Changing a minibinder against ribonuclease VapC

The target is the bacterial ribonuclease VapC.

Target sequence: MKQIFVDTSAFAALADSRDDNHARAVAFNKTISGVALVTSNYVLDELHTLLLMNVGYGKTVQFKHKLDLLIAKQILSVIWISEEIAEQTWKVFEQFNTDKEWSFTDCTSYVVMKNHNITEAFTFDHHFSQMGFIRRPD

Starting binder: DRTAWFRAVYDFLESVIRTKGDRATDDELELRDRLRRRLEAGAPSPDDERLERKAIEWLRTATV

Predicted complex (target, then binder):
Amino acid sequence: MKQIFVDTSAFAALADSRDDNHARAVAFNKTISGVALVTSNYVLDELHTLLLMNVGYGKTVQFKHKLDLLIAKQILSVIWISEEIAEQTWKVFEQFNTDKEWSFTDCTSYVVMKNHNITEAFTFDHHFSQMGFIRRPD
Amino acid sequence: DRTAWFRAVYDFLESVIRTKGDRATDDELELRDRLRRRLEAGAPSPDDERLERKAIEWLRTATV
Repeated sequence: MKQIFVDTSAFAALADSRDDNHARAVAFNKTISGVALVTSNYVLDELHTLLLMNVGYGKTVQFKHKLDLLIAKQILSVIWISEEIAEQTWKVFEQFNTDKEWSFTDCTSYVVMKNHNITEAFTFDHHFSQMGFIRRPD
Repeated sequence: DRTAWFRAVYDFLESVIRTKGDRATDDELELRDRLRRRLEAGAPSPDDERLERKAIEWLRTATV
């Protein structure tokens, strides 16, 4: 089964109708049947804080409940950032941020995607292209 | 057994319908009614797989 990594920007675009990418995110999401969605607990950590600020408590909690229901059916899988992954992530951060500005979370996404042989990301963040991944929607 | 998951979906869908008010779609109202009937029956049904598939489809694509 094909895997797509879901980034914070994609989740945020889906959750917030005022997001400039909302319509594109909704349309793309309807096209990806038969695909395993993958993310990480660091992406979700970043997402919950961002949504609280952008859409408020009620919608943040509703979106979290939606994600939990999808996780329970394994439509969305969450990779937990272990100590080993975090150590690999620091090496990536140190190597590439000499001339890039990838967040630590971006670096964890890089490591997760490499370790799971995932080449496509559902994201609106151009950093994923800099990493050598295919951004969807394109 | 799908009953616990159906209950969680039902509770979430009810919250979405309350938030939307008159903007709730006929599909959302029908799904809510199907889930309610299944939960009231209290036992596995031959329709459970189809109901689960419809619930997943809604969960993946619906906006609040």

Nothing here has been measured in a lab: all structures and effects on binding are computed predictions.

Would ordering A8G give me a better binder than I have now? Yes, a better one is predicted, and it becomes the working design. In the binder's first helix, Ala8 only grazes the target's Leu69, as does Gly8. Elsewhere, binder Leu59 gains contact with target Lys66, while binder Ile56 leaves target Lys73. Removing the methyl group may let the helices settle differently.

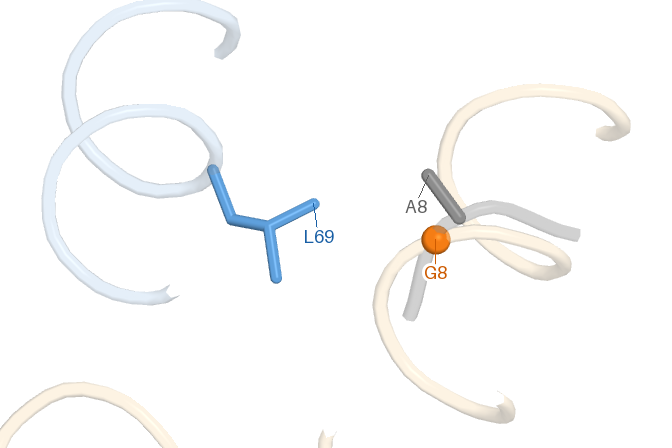
A8G beside target Leu69, with the old side chain gray, the new one orange and target residues blue. The close-ups each come from a single predicted structure, whose polar contacts are dashed; the text counts only contacts that most of the models share.

What's the binding outcome of R60Y? A predicted reduction. Arg60, in the binder's third helix, hydrogen-bonds to the target's Asn29 and Ile32. Tyrosine keeps the bond from its own backbone to Asn29 and reaches target Ser33 and Val35, but gives up arginine's side-chain bonds, apparently a poor trade.

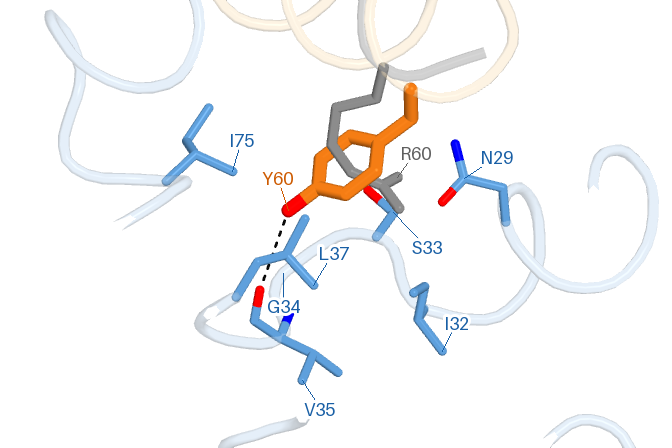
R60Y with target Asn29, Ile32, Ser33, Val35 and Ile75.

Should I expect V64H to leave binding intact, or change it? Expect a change for the worse. At the binder's tail, Val64 rests against target Gln62, whereas histidine lies against target Lys59. Binder Leu59 also loses its packing with target Lys66, which may contribute.

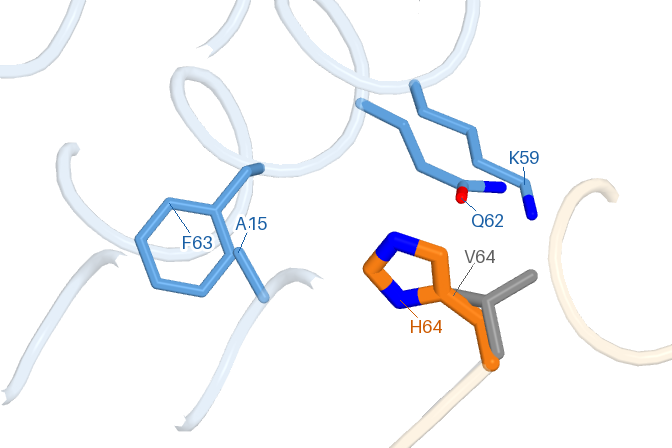
V64H with target Lys59, Gln62 and Phe63.

Would W5Q, G8I and T61N together give me a better binder? No, a far worse one is predicted, with no reliable placement on the target. Beforehand, binder Trp5 hydrogen-bonds to the backbone of target Leu69 and lies against target Lys73, binder Gly8 sits close to Leu69, and binder Thr61 touches target Lys30. Losing the large ring or crowding position 8 could hurt, but this candidate cannot separate the causes.

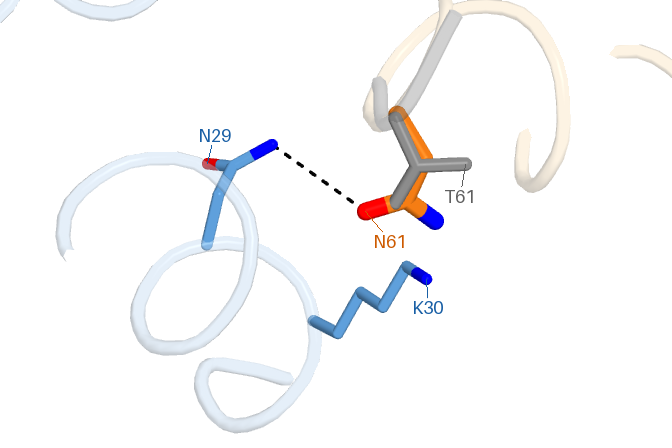
T61N with target Asn29 and Lys30.

What does A62Y do to binding? It brings a large predicted reduction. This tail position keeps its backbone hydrogen bond to target Lys66, and tyrosine adds one to target Gln62. However, binder Ser15 loses its own bond to Gln62, binder Leu59 slips off Lys66, and binder Arg2 nears the likewise positive target Lys73. The bulky ring seems to disturb more than it adds.

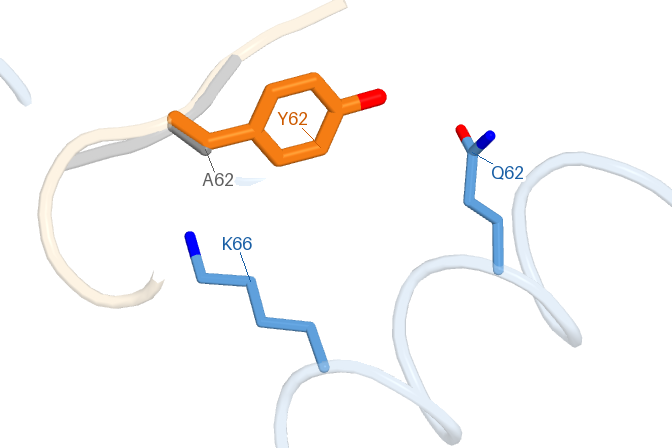
A62Y with target Gln62 and Lys66.

Is T19I likely to leave binding intact? No, the prediction is for weaker binding. Threonine and isoleucine at this first-helix position both just brush target Gln62, so the contacts do not explain the loss.

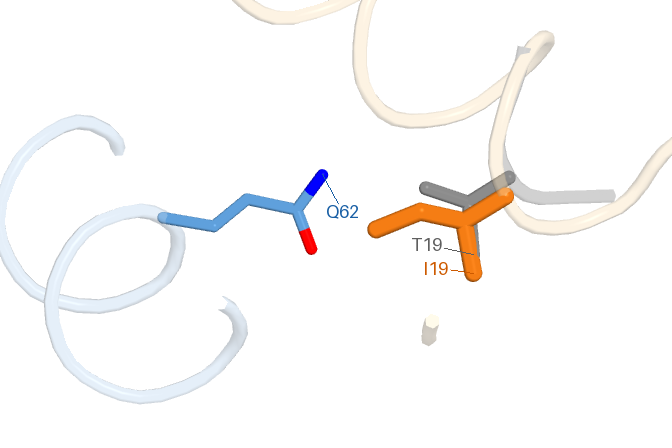
T19I beside target Gln62.

Would ordering G8S, F12I and A62S get me a better binder? No, this candidate is computed to be far worse. Binder Ser8 meets target Leu69, binder Ile12 trades target Gln62 for His65, and binder Ser62 adds a hydrogen bond to target Lys66. Meanwhile, the binder's Arg60 and Thr61 lose their packing with the target's Ile75 and Lys30, and binder Arg23 approaches target Lys59, a like charge. These costs may outweigh the gains, though no single change can be blamed.

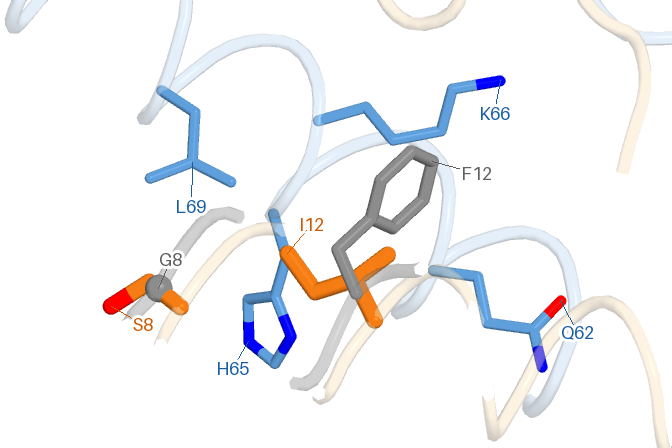
F12I and G8S with target Gln62, His65, Lys66 and Leu69.

What's the outcome of F12L? A predicted improvement, which joins A8G in the working design. Phe12, in the binder's first helix, lies against the target's Gln62, Lys66 and Leu69. Leucine keeps these and adds His65, while binder Val16 reaches Gln62. Leucine's shape may fit this stretch of target helix more comfortably.

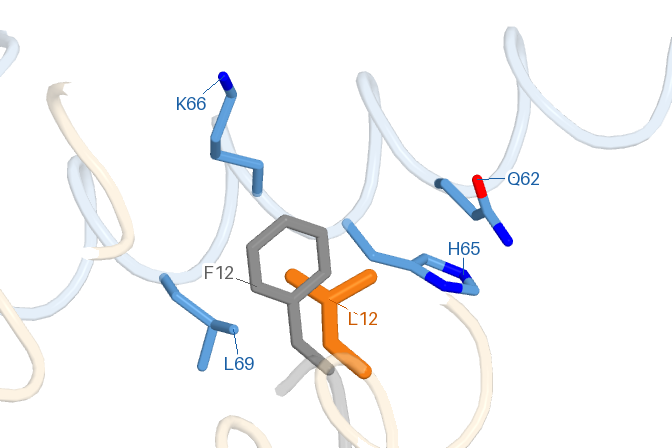
F12L with target Gln62, His65, Lys66 and Leu69.

Should I expect L13I, T61V and V64F to preserve binding, or change it? Expect it to become much worse. Binder position 13 makes no steady contact before or after, binder Val61 settles against target Lys30, and binder Phe64 leaves target Lys59 for the target's hydrophobic Phe11, Leu14, Phe63, Leu67 and Leu70. The whole binder shifts, and its Trp5 and Val9 lose their hold on target Leu69. The new patch probably fails to repay that loss.

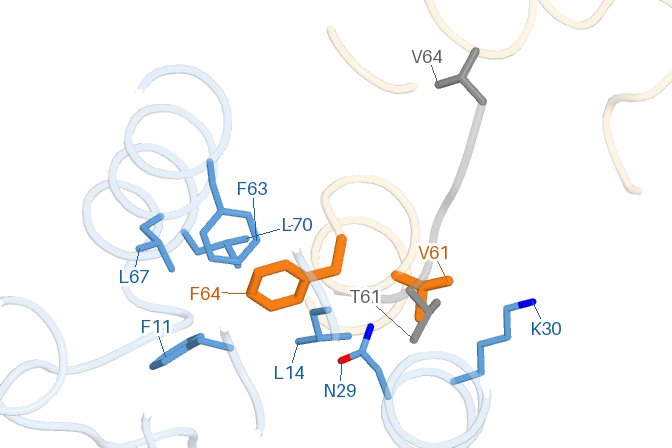
V64F and T61V, with the old binder laid onto the new pose, near target Phe11, Leu14, Lys30, Phe63, Leu67 and Leu70.

Would L59F give me a better binder? No, a much worse one is predicted. Leu59, in the binder's third helix, nestles against the target's Lys66, Leu69 and Leu70. Phenylalanine touches the same residues and adds a backbone hydrogen bond to Lys66. The contacts do not account for the drop, though the ring may be too large here.

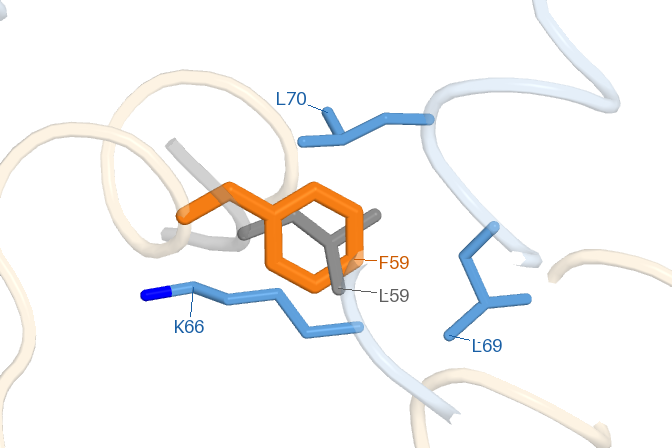
L59F with target Lys66, Leu69 and Leu70.

What happens to binding with E52L? It falls sharply in the prediction. Glu52, in the binder's third helix, lies along target Lys73 and forms a salt bridge with it. With uncharged leucine, the binder can no longer be placed with confidence, suggesting that the charge pair helps anchor it.

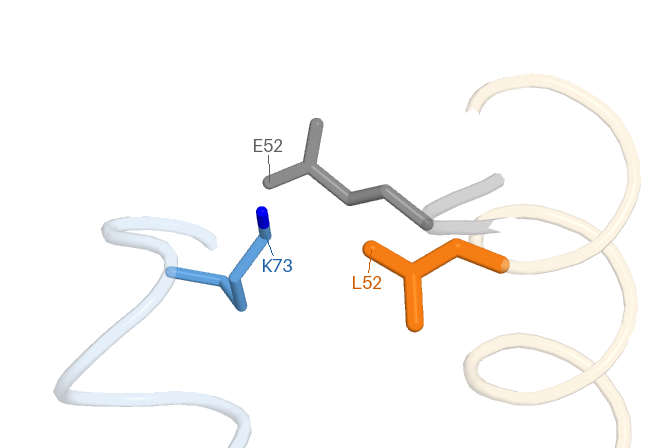
E52L beside target Lys73.

Should I expect binding to hold with I56H? No, expect a large loss. Both isoleucine and histidine at this third-helix position touch target Ile75, so no lost contact explains it. A polar, flat ring is plausibly a poorer partner for that hydrophobic side chain.

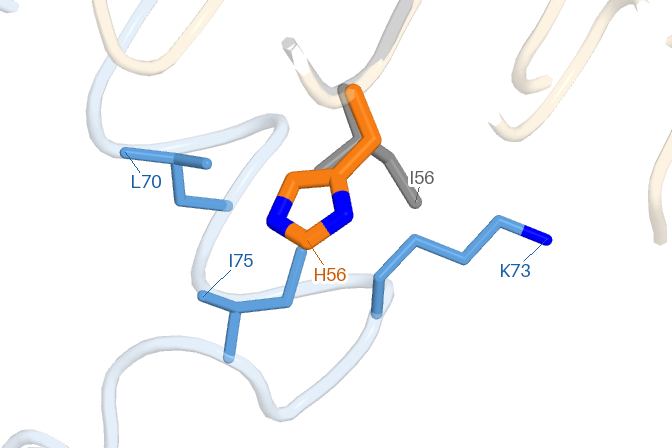
I56H with target Leu70, Lys73 and Ile75.

Would ordering L12Y improve on what I have? No, the predicted binder is about equivalent, so leucine stays. Tyrosine covers the same target residues: Gln62, His65, Lys66 and Leu69. Shifts elsewhere may cancel out: binder Gly8 gains a backbone hydrogen bond to His65, for example, while binder Trp5 loses packing with Leu69. Since tyrosine matches leucine, small size alone cannot explain leucine's advantage over phenylalanine.

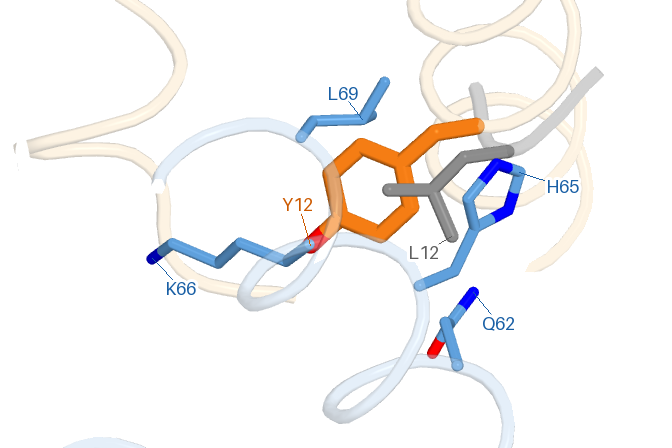
L12Y with target Gln62, His65, Lys66 and Leu69.

What's the binding outcome of D1S, T19D and V64F together? A predicted improvement, and all three enter the working design. Binder position 1 still has no steady contact, and binder Asp19 hydrogen-bonds to target Gln62 as threonine does just before the change. Binder Phe64 moves from target Lys59 to Gln62 and Lys66, this time without displacing the first helix from target Leu69. The binder's Ile56, Arg60 and Thr63 also gain contact with the target's Lys73, Ile75 and Val26, respectively. Broader packing may explain the gain, but no one change can be credited.

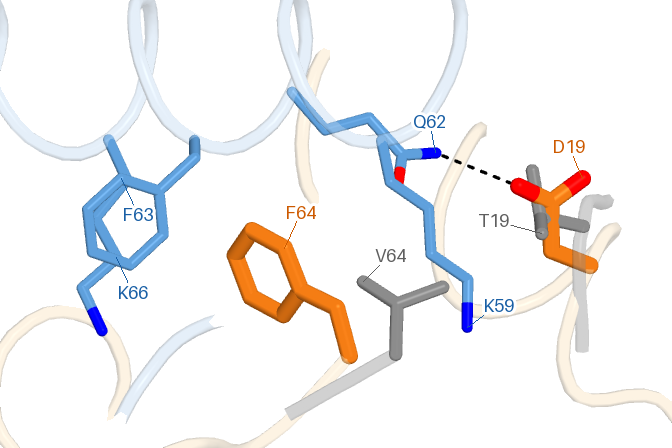
V64F and T19D with target Lys59, Gln62, Phe63 and Lys66.

Should I expect T63V to leave binding intact, or change it? Expect it to weaken greatly. Thr63, in the binder's tail, rests on target Val26, whereas valine only skims target Leu14 and Lys66. Binder Arg60 also loses a hydrogen bond to target Asn29, and binder Ile56 leaves target Lys73. As threonine and valine are similar in shape, the hydroxyl may help position the tail.

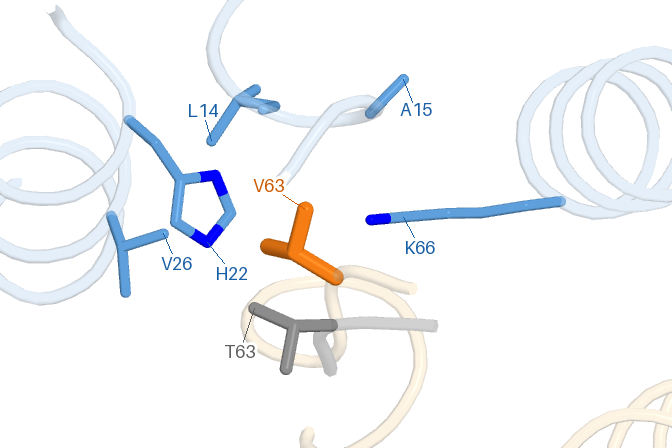
T63V with target Leu14, Val26 and Lys66.

Would T61N alone give me a better binder? No, it is predicted to be about the same, and threonine stays. Either residue, at the end of the binder's third helix, only brushes target Asn29 and Lys30. Some packing is lost, including binder Thr63 against target Val26, so that contact alone is unlikely to explain T63V. The result also hints that W5Q or G8I drove the earlier loss alongside T61N, although the working design has since changed.

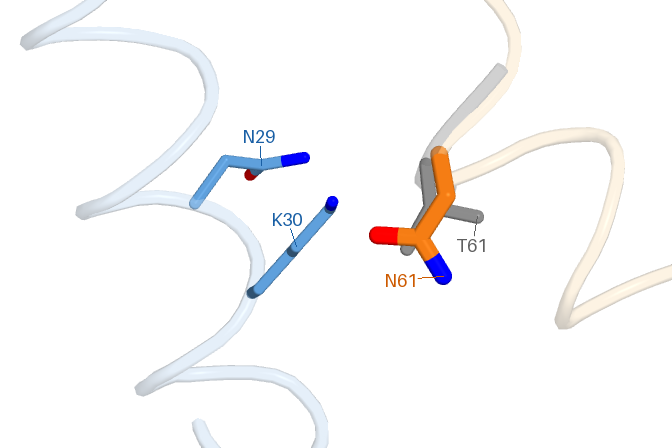
T61N beside target Asn29 and Lys30.

Which design comes out best? The one carrying D1S, A8G, F12L, T19D and V64F, which is predicted to bind far better than the start and has a confidently modelled interface.

Final binder: SRTAWFRGVYDLLESVIRDKGDRATDDELELRDRLRRRLEAGAPSPDDERLERKAIEWLRTATF

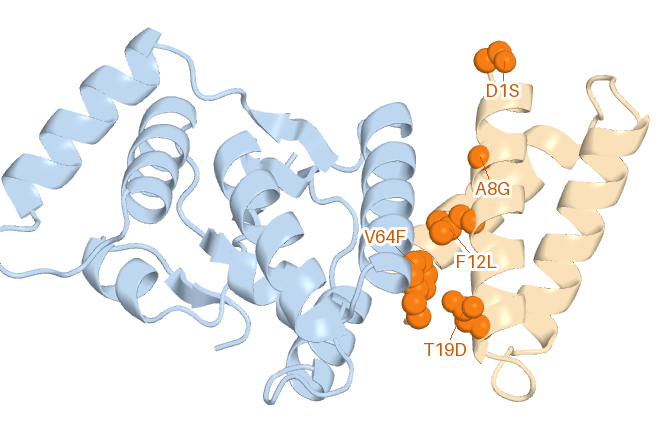
The whole final complex, with the target pale blue, the binder pale orange and side chains that differ from the start as orange spheres.

What does this target want from a binder? The predictions favor close packing along the target helix running through Gln62, Lys66, Leu69 and Lys73. On the binder's first helix, that means keeping Trp5 and Val9 against Leu69, with glycine at 8, leucine or tyrosine at 12, and polar residues at 15 and 19 to hydrogen-bond with Gln62. On its third helix, they favor acidic Glu52 opposite target Lys73, aliphatic Ile56 and Leu59 against the target's Ile75, Leu69 and Leu70, and Arg60 bonding to target Asn29 and Ile32. In the binder's tail, they favor small Ala62 and hydroxyl-bearing Thr63, with Phe64 supported only in the company of Ser1 and Asp19.

The predictions argue against removing the charge at binder position 52, putting rings at 56, 59, 60 or 62, or making 19 or 63 hydrophobic. They also disfavor new contacts that come at the cost of the binder's hold on target Leu69.